The site on this target, a DUF3168 domain-containing protein from Aeromicrobium, posed a mixed chemical problem. Acidic side chains lay beside hydrophobic helix surface and exposed backbone, so a nanobody had to bury the greasy parts without stranding charges or hydrogen-bonding groups. Every structure and binding change described here was computed, not measured.

Target: MTSLVAAVDFMIADLKELEYDGQPLRVTPRLEDVQPPCVWVALESIDHLSAVGEMTLRLFLIAPAMDEYRALKVLGPLLDQVLTVVSPTEATTVVGISPTNQLRDLAALRVTTTVVT

Starting nanobody: QVQLQESGGGLVQPGGSLRLSCAASGFTFSDAVMRWYRQAPGEEREFVAFISRDGSRTNYADSVKGRFTISRDNGKNTLYLQMNSLKPEDTAVYFCVARGKNYVLSWGQGTQVTVSS

Predicted starting complex, target first:
Amino acid sequence: MTSLVAAVDFMIADLKELEYDGQPLRVTPRLEDVQPPCVWVALESIDHLSAVGEMTLRLFLIAPAMDEYRALKVLGPLLDQVLTVVSPTEATTVVGISPTNQLRDLAALRVTTTVVT
Amino acid sequence: QVQLQESGGGLVQPGGSLRLSCAASGFTFSDAVMRWYRQAPGEEREFVAFISRDGSRTNYADSVKGRFTISRDNGKNTLYLQMNSLKPEDTAVYFCVARGKNYVLSWGQGTQVTVSS
């Protein structure tokens, strides 16, 4: 059985092959370590309704604190990069997140993918 | 089941070139990121190169930058490694590795590359 941490770590490893603005993409499994622009990888759910386990991962592509339109200029290119390593299983949605290490809510995109064990 | 078969290895003189191929089956190749690793006798496996799902992003170990080129043909389910300016220290068994939605790391059986006079 693949550990839950391994699924998250494998996703992080693939995302860390990417760059943003000429620098390695910042990727973290911990909300308190968010440093935008970055990707936060979260395990959403585990589904055992079939003989094969299925884990849902949510990738939050997070912009620095800025107005909504300027955030899209950050998030668009970031999404383009992420999609080169991730095959989404749901529509990507616009969300806000409030990381504990940040002074305000941040604009983000939520990308969802599933991993089969 | 995932199957990966490397080919194209052989004996070559220093400064020579080889092109490795990795034929893939049993999974959706275009969903997978791919890597080449190598292992010399008595050594741990060493990362060589990475390519994103669509080929738009590539990364290389410092020791091979400028000499090796990773590429893929998603229409033929085949991964490639073009190796130029080969050196004796490139002597190793070369493996392709796939990670897709099933996130299980699948390794090929390897192809031997020997660089010597």

Numbering runs sequentially along each chain, without an antibody scheme. All mutations were in the binder, each trial building on the best design so far, the parent.

## Trial 1: CDR1 and CDR2

The thing to know about V33->S with F50->Y is that it greatly weakened the predicted interaction. V33 had rested on the target's V85, and F50 against its E17. Both replacements brought hydroxyls, perhaps unwelcome in these packed positions, but no reliable complex emerged to show it.

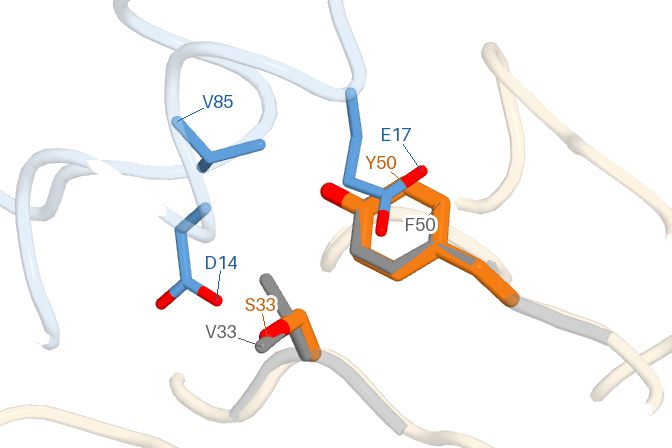
V33->S and F50->Y overlaid on the parent's pose, with old side chains gray, new ones orange and target D14, E17 and V85 blue. In every panel, a dashed line is a polar contact in that particular model; the discussion ignores those that don't recur across predictions.

## Trial 2: CDR2 and CDR3

The model said F50->D with L105->A severely weakened the interface. It could not place the binder with confidence. Aspartate would have set a negative charge beside the target's E17, while alanine shortened the side chain that had covered its F10.

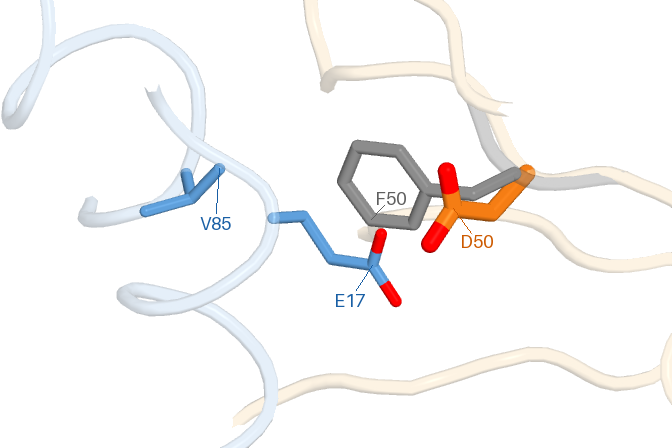
F50->D overlaid on the parent's pose, near target E17 and V85.

## Trial 3: Positions 35 and 50

Summary for R35->K with F50->L: a large predicted setback. R35 had formed salt bridges to the target's D14 and E17. Lysine kept the charge without the broad guanidinium, and leucine lacked F50's flat ring; with no trustworthy pose, either could have been responsible.

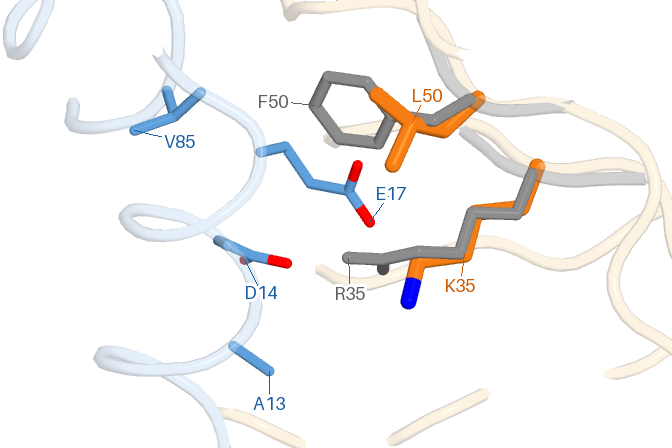
R35->K and F50->L overlaid on the parent's pose, near target A13, D14, E17 and V85.

## Trial 4: The CDR2 arginines

R53->F with R57->N strengthened the predicted interaction, and the pair entered the parent. F53 gave up arginine's hydrogen bonds to the backbone of target L83 and V86, but kept the main-chain bond to T84 and lay across T84, V85 and V86. N57 traded a salt bridge to the target's E19 and a bond to its E17 backbone for hydrogen bonds to Q81 and T84, still touching L18. A ring and a short amide apparently suited this largely uncharged patch better than two flexible cations.

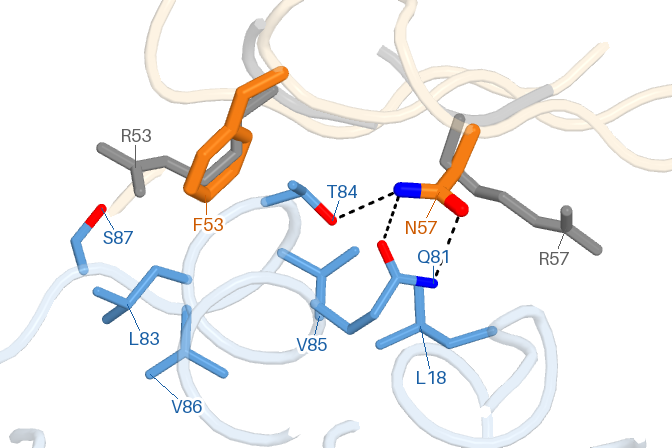
R53->F and R57->N with target L18, Q81 and L83 through S87.

## Trial 5: Positions 33 and 105

In the model, V33->I with L105->P strengthened the interface, and both were carried forward. Isoleucine's extra carbon let it reach the target's D14 while keeping V85. Proline held leucine's contact with target F10 and may have stiffened CDR3, where K101 now packed and hydrogen-bonded against target V116. Neither mutation was tested alone.

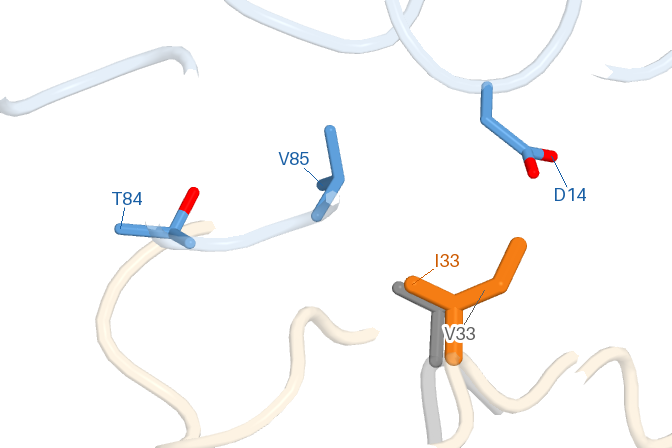
V33->I with target D14, T84 and V85.

## Trial 6: Positions 53 and 105

Summary for F53->I with P105->M: a major computed setback. I53 kept the target's T84 and V85 but lost V86, and M105 no longer held F10. The binder's N102 also replaced K101 against target V116, suggesting that CDR3 had slipped without its proline.

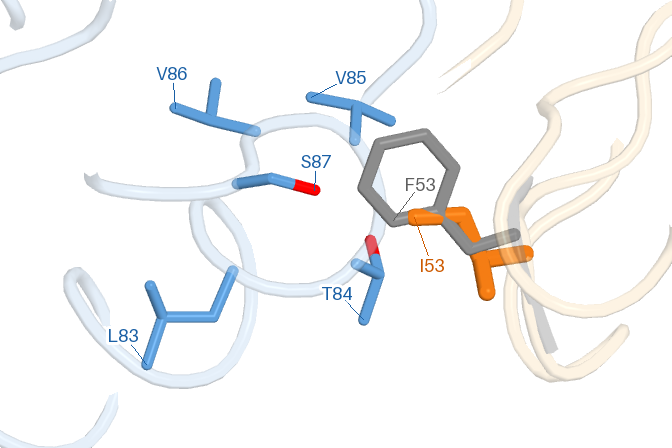
F53->I with target L83 through S87.

## Trial 7: Within CDR3

The thing to know about Y103->M with P105->H is that it weakened predicted binding. Y103 had lain among the target's T2, A6, A7, F10, M55, V115 and T117, hydrogen-bonding to the backbone of S3 and V116. Methionine only grazed V116, and K101 lost its hold there. Since H105 still touched F10, the missing tyrosine seemed the likelier cause.

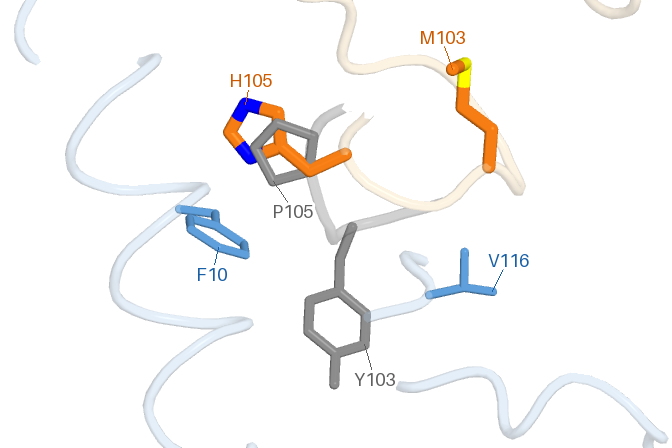
Y103->M and P105->H near target F10 and V116, with the parent overlaid on the new pose.

## Trial 8: Positions 50 and 101

The model said F50->I with K101->E weakened the interface drastically. No dependable pose remained. Isoleucine replaced the ring against target E17 with a branched chain. K101's hydrogen bond to target V116 used only backbone, which glutamate could also supply, though the reversed charge may have suited this acidic target poorly.

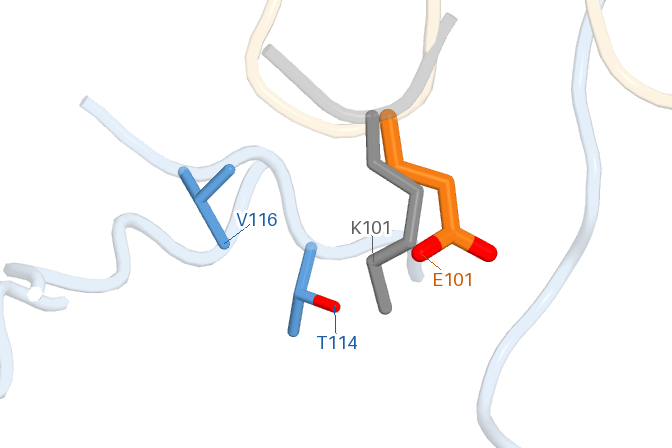
K101->E overlaid on the parent's pose, near target T114 and V116.

## Trial 9: Positions 31 and 56

Summary for D31->R with S56->G: a predicted improvement, which became the parent. D31 had only brushed the target's S87, whereas the longer arginine hydrogen-bonded to it. Glycine gave up a marginal contact with target T84 and may have eased the CDR2 turn. The gain came even though Y103 lost target F10 and N102 lost its bond to the T117 backbone.

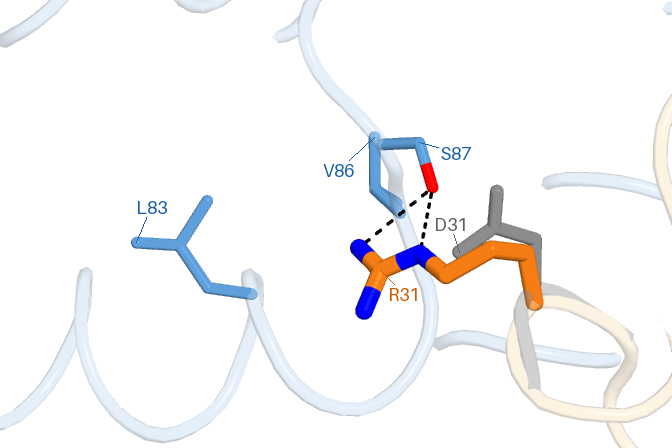
D31->R with target L83, V86 and S87.

## Trial 10: Positions 103 and 105

Y103->H with P105->V sharply weakened the predicted interaction. Histidine touched only the target's M11 and V115, losing tyrosine's hydrogen bonds and most of its packing, and valine made no lasting contact. The smaller, more polar ring probably could not fill the site. Farther away, the binder's R35 and F47 stopped packing on target E17.

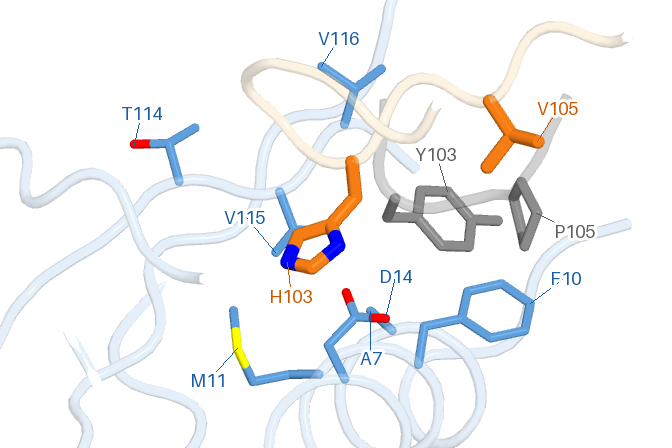
Y103->H and P105->V with target A7, F10, M11, D14 and T114 through V116.

## Trial 11: Positions 33 and 103

The model had I33->R with Y103->M weakening the interface severely. The binder's placement became uncertain. Methionine again removed the tyrosine ring, and arginine, despite the target's nearby D14, may have been too bulky for the space isoleucine had filled against V85.

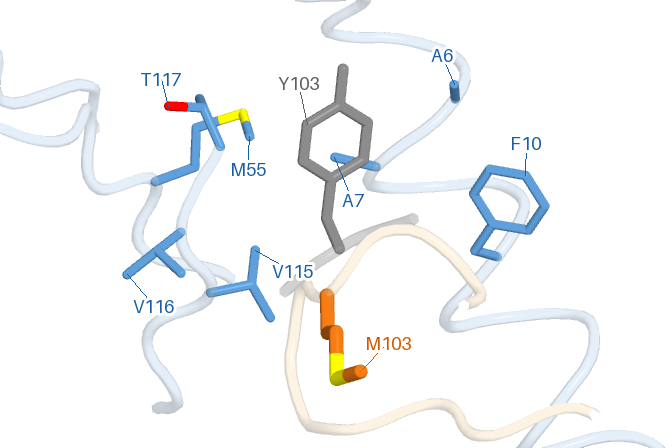
Y103->M overlaid on the parent's pose, near target A6, A7, F10, M55 and V115 through T117.

## Trial 12: Positions 35 and 102

Summary for R35->M with N102->I: a large predicted setback. There was no credible complex to inspect. N102 had scarcely met the target's V116 and T117, whereas R35 had bonded to its D14, E17 and A13 backbone. Methionine could replace none of those bonds, making it the stronger suspect.

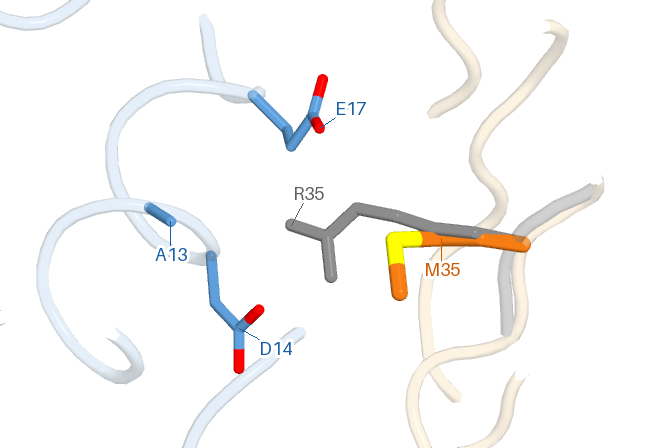
R35->M overlaid on the parent's pose, near target A13, D14 and E17.

## Trial 13: The cations at 35 and 101

The thing to know about R35->K with K101->Q is that it greatly weakened modelled binding. Q101 preserved the contacts with target V116 and added a hydrogen bond to the T114 backbone. K35, however, reached only the target's D14, losing E17 and A13. This suggested that arginine's ability to engage several partners at once mattered beyond its charge.

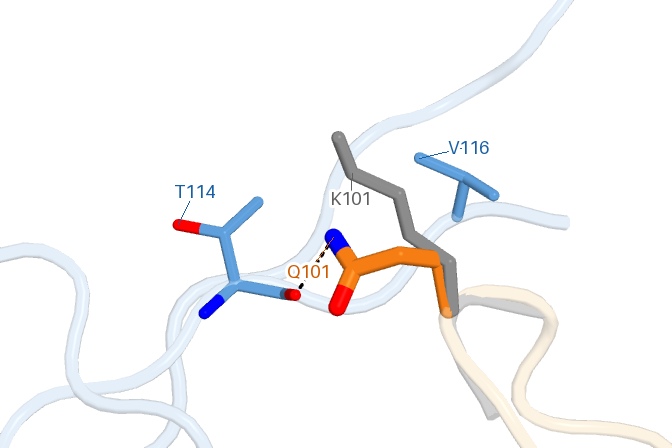
K101->Q with target T114 and V116.

## Trial 14: Positions 53 and 99

The model said F53->L with R99->L badly weakened the interface. It settled on no convincing pose. R99 had packed on the target's F10 and formed a salt bridge with D14, which leucine could not do. L53 also offered less flat surface to target T84 through V86.

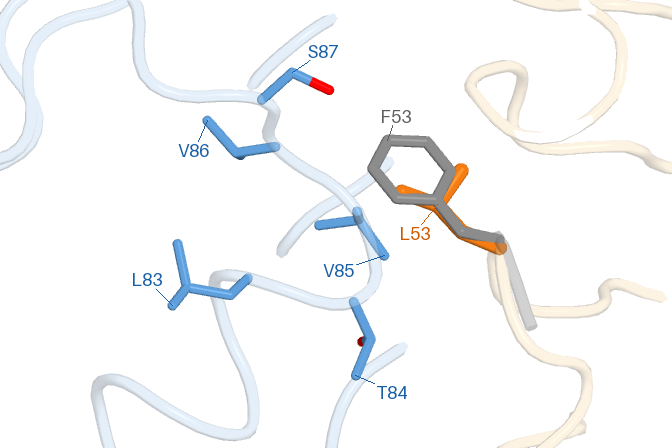
F53->L overlaid on the parent's pose, near target L83 through S87.

## Trial 15: Positions 35 and 52

Summary for R35->S with S52->N: a steep predicted setback. The docking was unreliable, but serine was presumably too short to bridge the target's D14 and E17, and asparagine may have crowded its T84, where S52 had packed.

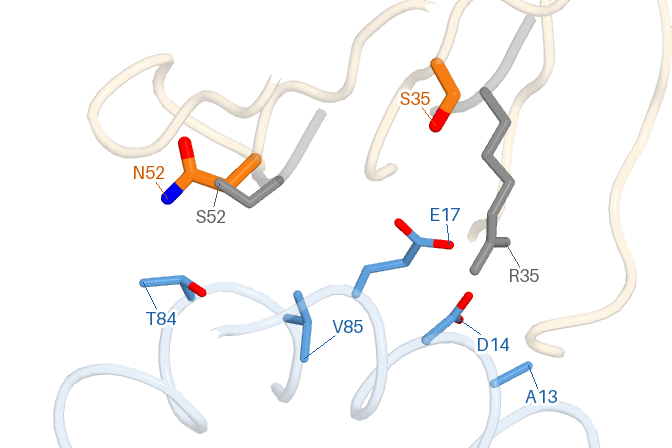
R35->S and S52->N with target A13, D14, E17, T84 and V85.

## Trial 16: A pair of leucines

R35->L with F50->L greatly weakened the predicted interaction. No well-defined complex resulted. Leucine at 35 would have left the target's D14 and E17 short of a partner, while the other removed the ring spanning its E17 and V85.

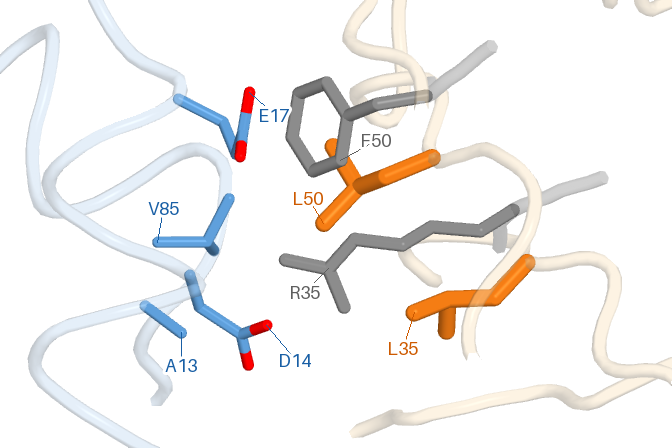
R35->L and F50->L with target A13, D14, E17 and V85.

## Trial 17: Positions 35 and 105

According to the model, R35->T with P105->F weakened the interface heavily. The pose was again unresolved. Phenylalanine might have packed on the target's F10, but it removed proline's constraint, and threonine had neither the reach nor the charge to pair with D14 and E17.

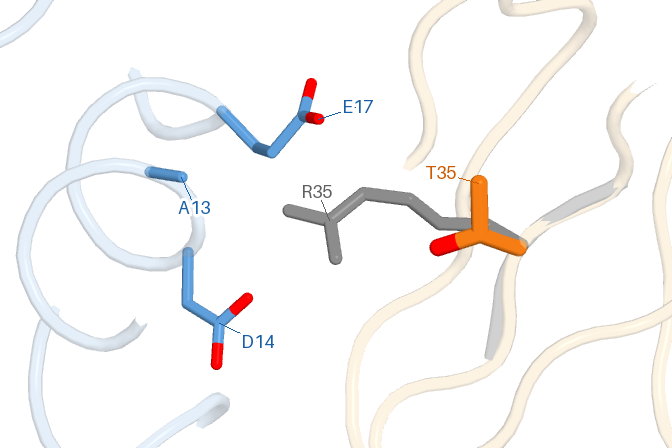
R35->T overlaid on the parent's pose, near target A13, D14 and E17.

## What the target wanted

The best design came from trial 9 and carried D31->R, V33->I, R53->F, S56->G, R57->N and L105->P. Its interface was confidently modelled, and predicted to be far better than the starting one.

Final nanobody: QVQLQESGGGLVQPGGSLRLSCAASGFTFSRAIMRWYRQAPGEEREFVAFISFDGGNTNYADSVKGRFTISRDNGKNTLYLQMNSLKPEDTAVYFCVARGKNYVPSWGQGTQVTVSS

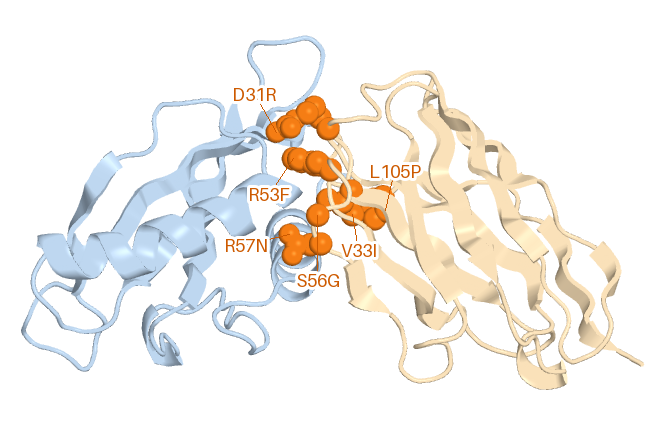
The final complex, with the target pale blue, the binder pale orange and side chains differing from the start as orange spheres.

The predictions favored arginines at binder positions 35 and 99 facing the target's D14, with R35 also spanning E17 and A13. Around them they favored hydrophobic packing: I33 on target V85, F50 across E17 and V85, and F53 along T84 to V86. In CDR3 they favored Y103 between the target's N-terminal helix and C-terminal end, a backbone bond from K101 to V116, and proline at 105 against F10. At the rim, N57 reached target Q81 and T84, and R31 reached S87.

Because mutations came in pairs, these individual preferences remained inferences. The predictions argued against replacing R35, even with lysine, giving up the aromatic residues at 50, 53 or 103 of the final design, or putting a polar side chain at 33.